# Side-chain swaps in an antibody Fv against a DsrE family protein

Target, a DsrE family protein: MKQLIILVTTLNMENLVAITDIFDGARAASDDYHVEIILTGESGIIATLQAAENGLDVKLMYSIYESMRTAKSSGVKINICERSIEWCNLNNNKLIPEIDSIVSSQYIMERSTPDTYVVYL

Starting Fv: VH: QVQLVQSGAEVKKPGASVKVSCKASGYTFLLRSLNWMRQAPGQGLEWMGWILLGNGRTTYADKFQGRVTFTLDTSISTAYMELSRLRSDDTAVYYCARSGSGSKNKITYIEIWGQGTLVTVSS VL: DVVMTQSPLSLPVTLGQPASISCRSSQSLVFYDDYNLLHWYLQKPGQSPQLLIYLASNRASGVPDRFSGSGSGTDFTLKISRVEAEDVGVYYCMQERQIPDTFGQGTKLEIK

Structure prediction before any mutation:
């Protein structure tokens, strides 16, 4: 199966609700690909409980976390870029268990092989 | 200031449907949920479900699954709750309620309530 | 479903005296070890519910400081330090920890 990397790049706090559609789409893509999601930019805020303190609706947080768990149950990996941690000021926060690992920009570049599709969302 | 204004009272017969509107008279945050509750005469509050304002995803309480539908018309800042196959025990005041505007860096919670819509189901 | 049990269901109080309302949940309301997803609402006669306390202990904007909330996990308390005539109505606790959201039965506060 080919590799698919989904870079979450265009979401901000005002449209973050769309991230559930990204997780649902990744779950669907896992039928045909080994899928990895990498949170970048402001989307990284969901990776800690600090998201609640940024004014997110608790039902939105439940929806996001449920879609993450559903995607992970299908084999989707959910990682966060270290720069997203810095941007969201999360260095001293415990990551939620739905996050698999912290990755670097170099990791992303090394994964850009001919057999890997990279999608920017 | 956001206000939620609901449609007027309705009288229905058993087996009919009702569609209650809930119009926001301010801007709508896409990161907020709109919840629907009801309150039978002299009774407590019962949660019916919610809709995410940003993408229209819905969750219904099991009791109402298959009979209730929440929809949005974002062009007029209005949400709808439709309850079908009405029974006499569906007589209640129906409320829409949105998570609050809150301060930046604060979790939000159900804060802003519509005025309520009385739906009477009688044969 | 999470069952919310309020006590007492009827609360006659003399003006100026304290009042206390208990709310117990059948399951913990703690969200990721940080928040208790428990809120208190007052429904005055003929009105929609209004938020008093969110996340167990935080007063909503405009709520007088005579109202306070406390507790965690499964046991929660709303206190009114000095009851005033405008406090009459039905008080509900409500949980958002687990779908479906559920309310306590309500506590009717009356001036005796």
């Amino acid at each position: 199966m080919k590799q698919l990397i989904i870079l979450v790049t265009t979401l901000n706090m005002e449209n973050l609700v769309a991230i559930t559609d990204i997780f649902d789409g990744a779950r669907a893509a896992s039928d045909d690909y080994h899928v990895e999601i990498i949170l970048t930019g402001e989307s990284g805020i969901i990776a800690t409980l600090q998201a609640a303190e940024n004014g997110l609706d608790v039902k939105l947080m439940y929806s996001i976390y449920e879609s993450m768990r559903t995607a992970k149950s299908s084999g989707v990996k959910i990682n966060i870029c270290e720069r997203s941690i810095e941007w969201c000021n999360l260095n001293n926060n415990k990551l939620i268990p739905e996050i698999d690992s912290i990755v670097s920009s170099q990791y992303i570049m090394e994964r850009s092989t001919p057999d890997t599709y990279v999608v920017y969302l | 200031q956001v206000q939620l204004v609901q449609s007027g009272a309705e009288v229905k017969k058993p087996g009919a449907s009702v569609k209650v509107s809930c119009k926001a008279s301010g801007y709508t945050f896409l990161l907020r949920s709109l919840n629907w509750m009801r309150q039978a005469p002299g009774q407590g509050l019962e949660w019916m479900g919610w809709i995410l304002l940003g993408n229209g995803r819905t969750t219904y309480a099991d009791k109402f699954q298959g009979r209730v539908t929440f929809t949005l018309d974002t062009s007029i800042s209005t949400a709808y709750m439709e309850l079908s196959r009405l029974r006499s025990d569906d007589t209640a005041v129906y409320y829409c309620a949105r998570s609050g505007s809150g301060s930046k860096n604060k979790i939000t919670y159900i804060e802003i309530w519509g005025q309520g819509t009385l739906v009477t189901v009688s044969s | 479903d999470v069952v919310m049990t309020q006590s007492p269901l009827s609360l006659p109080v003399t003006l100026g005296q304290p009042a206390s309302i208990s709310c117990r949940s059948s399951q913990s309301l703690v969200f990721y070890d940080d928040y208790n997803l428990l809120h208190w609402y007052l429904q005055k006669p003929g009105q929609s519910p209004q938020l008093l306390i969110y996340l167990a202990s935080n007063r909503a904007s405009g709520v007088p400081d005579r109202f306070s909330g406390s507790g965690s996990g499964t046991d929660f308390t709303l206190k009114i330090s000095r009851v005033e005539a405008e406090d009459v109505g039905v008080y509900y606790c409500m949980q958002e920890r687990q779908i479906p959201d559920t309310f306590g039965q309500g506590t009717k506060l009356e001036i005796k």

The site is largely helical, with a loop from G55 to D57. Target K59 meets VH N35, VH W50, VL E96 and VL D101, while target D57 hydrogen-bonds to VH S33 and VH S99. Elsewhere, VH R57 pairs with target D24, and CDR-L1 covers target L49 and E53.

Numbering is sequential along each chain, and residues without a VH or VL label belong to the target. Structures and the effect of every swap come from computational prediction, not measurement. Each variant is built on and compared with the template, the best design so far.

## Variant 1: VL Y32->V

VL Y32->V, in CDR-L1, is predicted to improve binding greatly and becomes the template. The tyrosine lies against L49, Y65 and I96 and hydrogen-bonds to R69 and E98; valine rests on just L49 and Q50. CDR-H3 gives up backbone hydrogen bonds to E53, while VH L52 gains contact with K59. The smaller side chain may let the whole Fv settle more favorably.

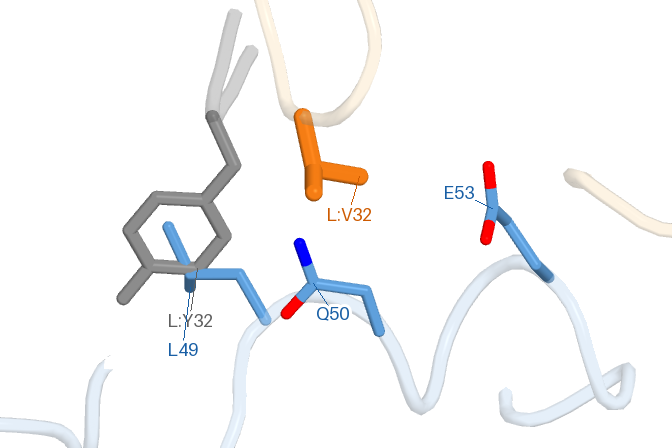
VL Y32->V near target L49, Q50 and E53, with the old binder overlaid on the new pose (old side chain gray, new orange, target residues blue). Only one of the repeated predictions is pictured each time, with dashes for its possible hydrogen bonds; the text follows the consensus of the predictions, so the two can differ.

## Variant 2: VH K106->G

In CDR-H3, VH K106->G is predicted to impair binding sharply, so the template stands. Lysine leans on E53, whereas glycine only grazes L49, G55 and L56. Neighboring VH I107 also loses its hold on A52 and E53, suggesting that glycine loosens the loop.

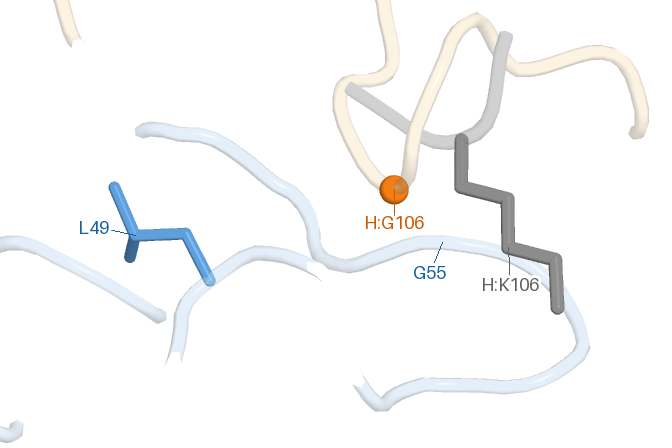
VH K106->G near target L49 and G55, with the old binder overlaid on the new pose.

## Variant 3: VL V32->L and VL R97->I

Together, VL V32->L and VL R97->I are predicted to impair binding heavily, and neither is kept. Leucine retains L49 and Q50 and adds E53; in CDR-L3, isoleucine preserves the backbone hydrogen bond to Y62. These local contacts do not explain the loss. CDR-H3 regains its original backbone bonds to E53, however, which may signal a return toward the starting arrangement.

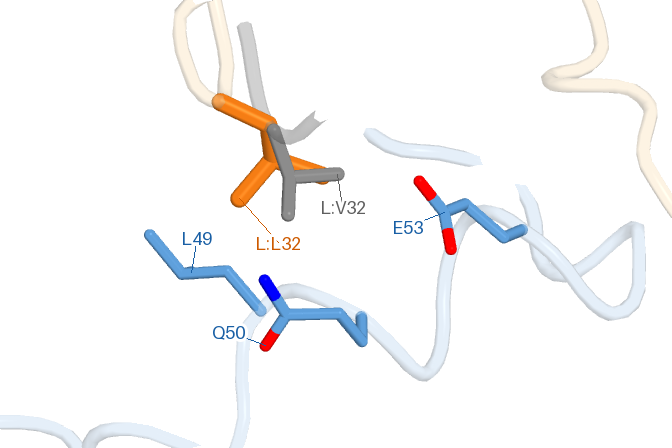
VL V32->L beside target L49, Q50 and E53.

## Variant 4: VH R57->L and VH T108->I

Predicted binding is much impaired by VH R57->L with VH T108->I, and both are dropped. The CDR-H2 arginine hydrogen-bonds to T20 and forms a salt bridge with D24; leucine can do neither and merely brushes S63. In CDR-H3, isoleucine extends threonine's contact with D57 to G55 and L56. The lost polar contacts plausibly outweigh the added packing, though the swaps are not tested separately.

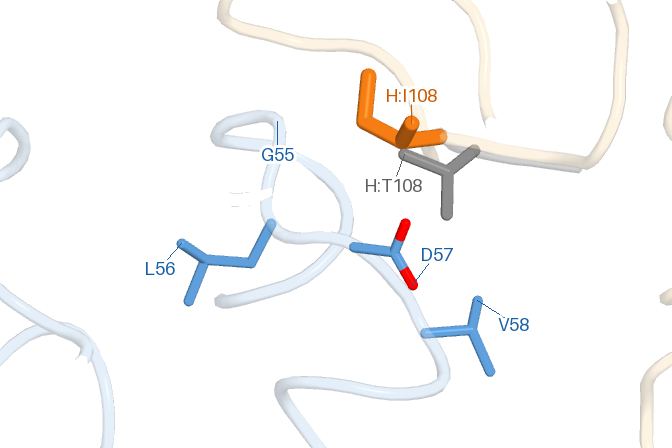
VH T108->I alongside target G55, L56, D57 and V58.

## Variant 5: VH K106->Y and VL D33->G

Combining VH K106->Y with VL D33->G is predicted to impair binding severely, leaving the template unchanged. Both original residues touch E53, the CDR-L1 aspartate bringing a like charge close to it. The variant has no reliable placement, so its contacts are unknown. Any relief of repulsion may be outweighed by tyrosine's bulk or glycine's flexibility.

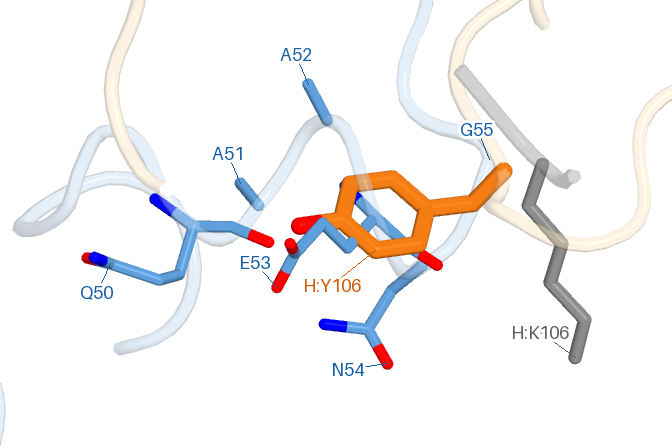
VH K106->Y overlaid on the template's pose, with target Q50 through G55.

## Variant 6: VH R32->D and VL E96->T

The pair VH R32->D and VL E96->T strongly impairs predicted binding and is set aside. In the template, the CDR-H1 arginine hydrogen-bonds to the G55 backbone, and the CDR-L3 glutamate forms a salt bridge with K59 and a backbone bond to Y62. The new complex is too uncertain to read. Threonine cannot supply that salt bridge, and aspartate cannot replace arginine as a hydrogen-bond donor, so either could contribute.

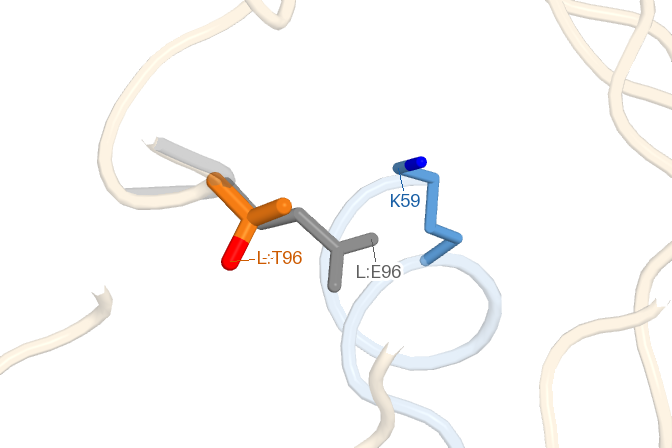
VL E96->T and target K59, with the variant overlaid on the template's pose.

## Variant 7: VH N55->L and VH I107->D

With VH N55->L and VH I107->D, binding is predicted to be greatly impaired, and the template stays. The CDR-H2 asparagine hydrogen-bonds to T20 and the V17 backbone, while the CDR-H3 isoleucine sits against A52 and E53. No trustworthy pose emerges. Leucine lacks the polar group and aspartate brings a negative charge toward E53, both plausible costs.

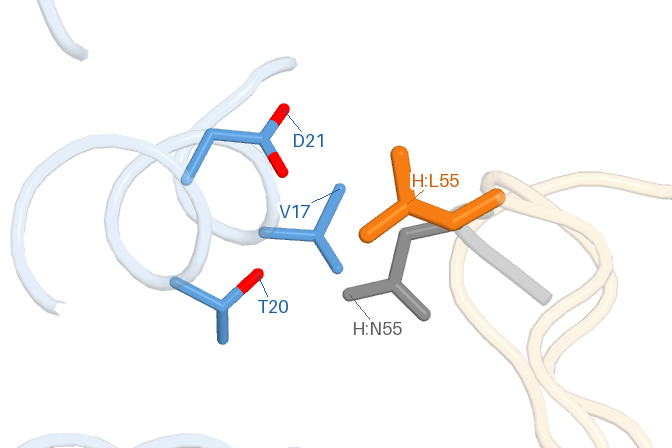
VH N55->L with target V17, T20 and D21.

## Variant 8: VH G54->W

VH G54->W, in CDR-H2, is predicted to impair binding substantially and is not retained. Glycine makes only glancing contact with V17, and the tryptophan variant cannot be placed with confidence. There may be no room for the ring, or the turn may need glycine's backbone freedom.

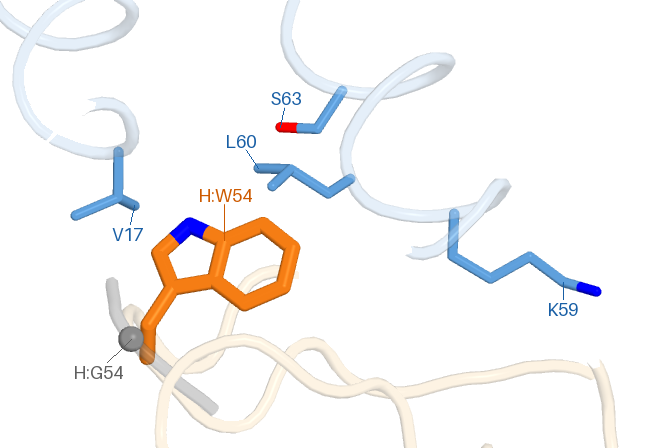
VH G54->W with target V17, K59, L60 and S63.

## Variant 9: VH N105->V and VL D33->K

Combining VH N105->V with VL D33->K is predicted to improve binding, and both enter the template. At VH position 105, in CDR-H3, neither residue holds a steady target contact. At VL position 33, lysine turns a like-charge encounter with E53 into a salt bridge. That reversal is the likelier explanation, although no variant isolates it.

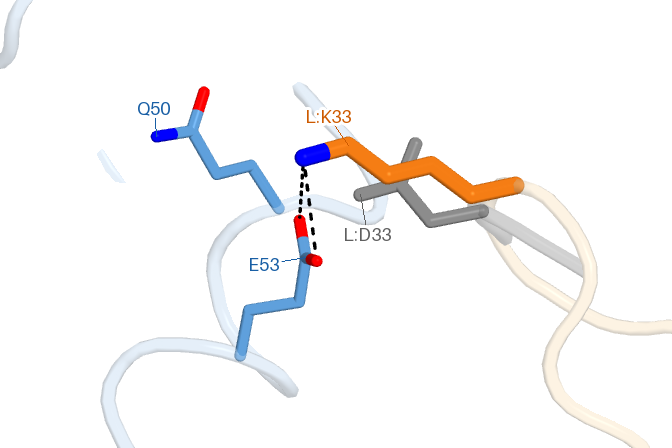
VL D33->K beside target Q50 and E53.

## Variant 10: VH R57->T and VL V32->E

A large impairment of binding is predicted for VH R57->T with VL V32->E, so neither carries forward. In this template the arginine engages T20 and forms salt bridges with D21 and D24, while the valine lies on L49 and E53. The variant's pose is unresolved. Both swaps look electrostatically costly: one removes a positive charge near acids, and the other adds an acid beside E53.

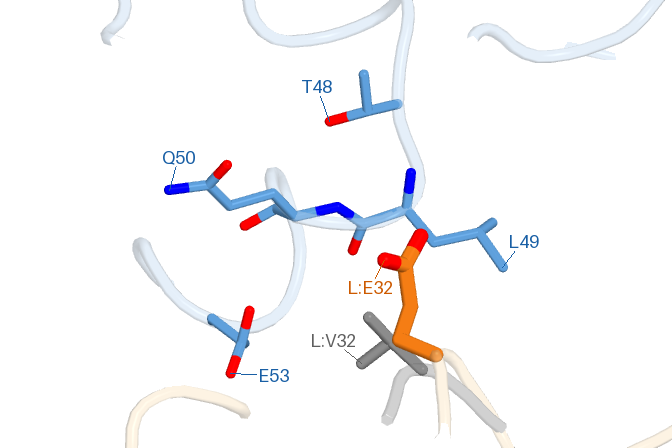
VL V32->E overlaid on the template's pose, with target T48, L49, Q50 and E53.

## Variant 11: VH R57->S and VL K33->H

VH R57->S plus VL K33->H is predicted to impair binding severely, and the template holds. The arginine pairs with D21 and D24, the lysine with E53. No dependable new contacts can be read, but short serine and mostly neutral histidine would probably forfeit those salt bridges.

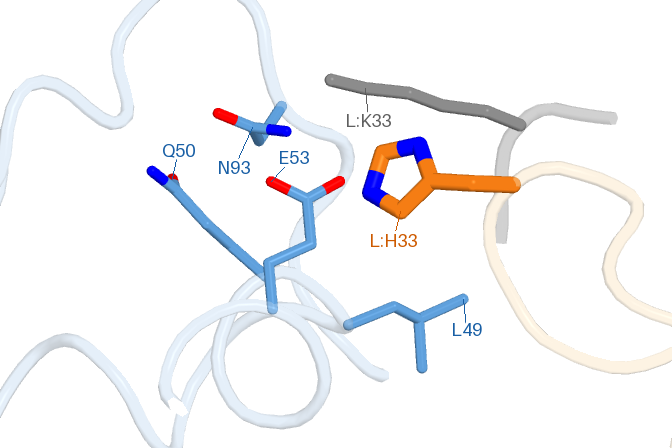
VL K33->H with target L49, Q50, E53 and N93.

## Variant 12: VH S99->R and VL Y35->F

Introducing VH S99->R and VL Y35->F greatly impairs predicted binding; both are discarded. The CDR-H3 serine hydrogen-bonds to D57, whereas the CDR-L1 tyrosine now only skims E53. How the variant would sit is uncertain. Arginine may crowd the center of the interface despite its complementary charge, though the lost tyrosine hydroxyl could also matter.

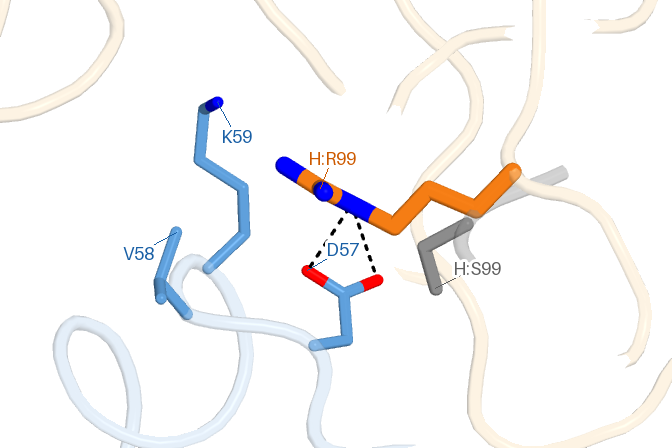
VH S99->R with target D57, V58 and K59.

## Variant 13: VH T58->A and VL Y35->H

Together, VH T58->A and VL Y35->H are predicted to improve binding, giving a new template. VH position 58, in CDR-H2, has no lasting target contact before or after, and histidine skims E53 much as tyrosine does. VH W50 gains a hydrogen bond to S63, while VH R57 loses its T20 hydrogen bond and D21 salt bridge. These mixed changes leave the gain unexplained.

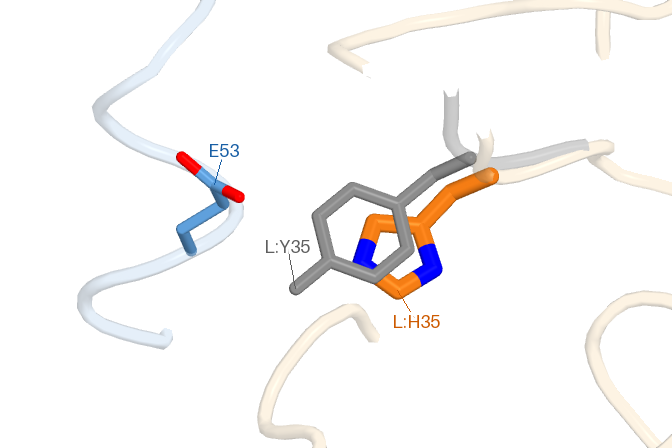
VL Y35->H and target E53.

## Variant 14: VH L31->R and VH I110->E

VH L31->R with VH I110->E is predicted to impair binding sharply, and neither is adopted. The CDR-H1 leucine rests against E14, and the CDR-H3 isoleucine just reaches K59. Although both new charges look complementary, no credible pose results. The hydrophobic originals may help support their loops.

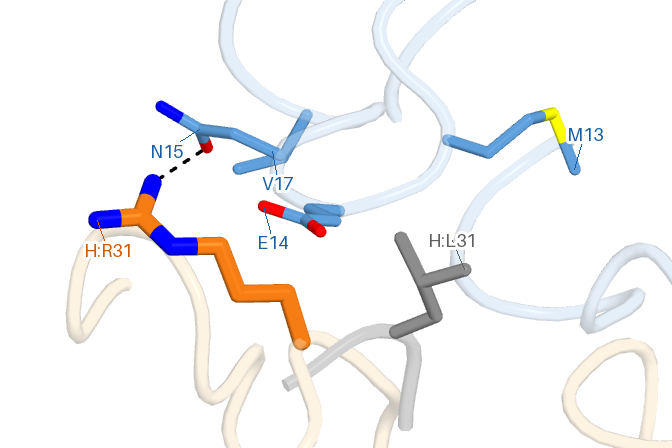
VH L31->R with target M13, E14, N15 and V17.

## The resulting design

Variant 13 is the best overall, with a confidently modelled interface and predicted binding far better than the start. It carries VH T58->A, VH N105->V, VL Y32->V, VL D33->K and VL Y35->H.

Final Fv: VH: QVQLVQSGAEVKKPGASVKVSCKASGYTFLLRSLNWMRQAPGQGLEWMGWILLGNGRATYADKFQGRVTFTLDTSISTAYMELSRLRSDDTAVYYCARSGSGSKVKITYIEIWGQGTLVTVSS VL: DVVMTQSPLSLPVTLGQPASISCRSSQSLVFVKDHNLLHWYLQKPGQSPQLLIYLASNRASGVPDRFSGSGSGTDFTLKISRVEAEDVGVYYCMQERQIPDTFGQGTKLEIK

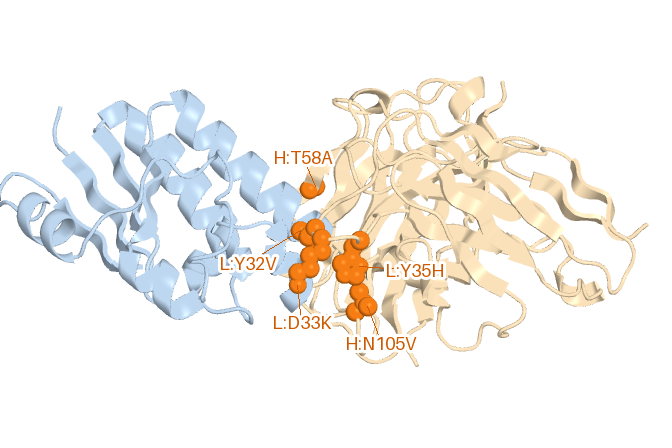
The whole final complex, with the target pale blue, the binder pale orange and side chains that differ from the start as orange spheres.

## What this target wants

The predictions favor keeping a polar center. Target K59 takes the acids VL E96 and VL D101, a hydrogen bond from VH N35 and packing from VH W50. Target D57 takes the small hydroxyl side chains of VH S33 and VH S99, and the CDR-L3 backbone holds Y62.

Around this center, they favor positive charges facing target acids: VH R57 at D24 and VL K33 at E53. Compact, hydrophobic valine at VL position 32, against L49, is the only gain traced to a single swap. The best design also keeps nonpolar VL F31 and VH I107 on A52, and polar VH N55 at T20.

Single swaps argue against tryptophan at VH position 54 and glycine at VH position 106. Paired swaps suggest, less certainly, avoiding acids near E53, lost salt bridges, bulk at VH position 99, and charges in place of hydrophobic loop residues, even when an opposite charge lies nearby.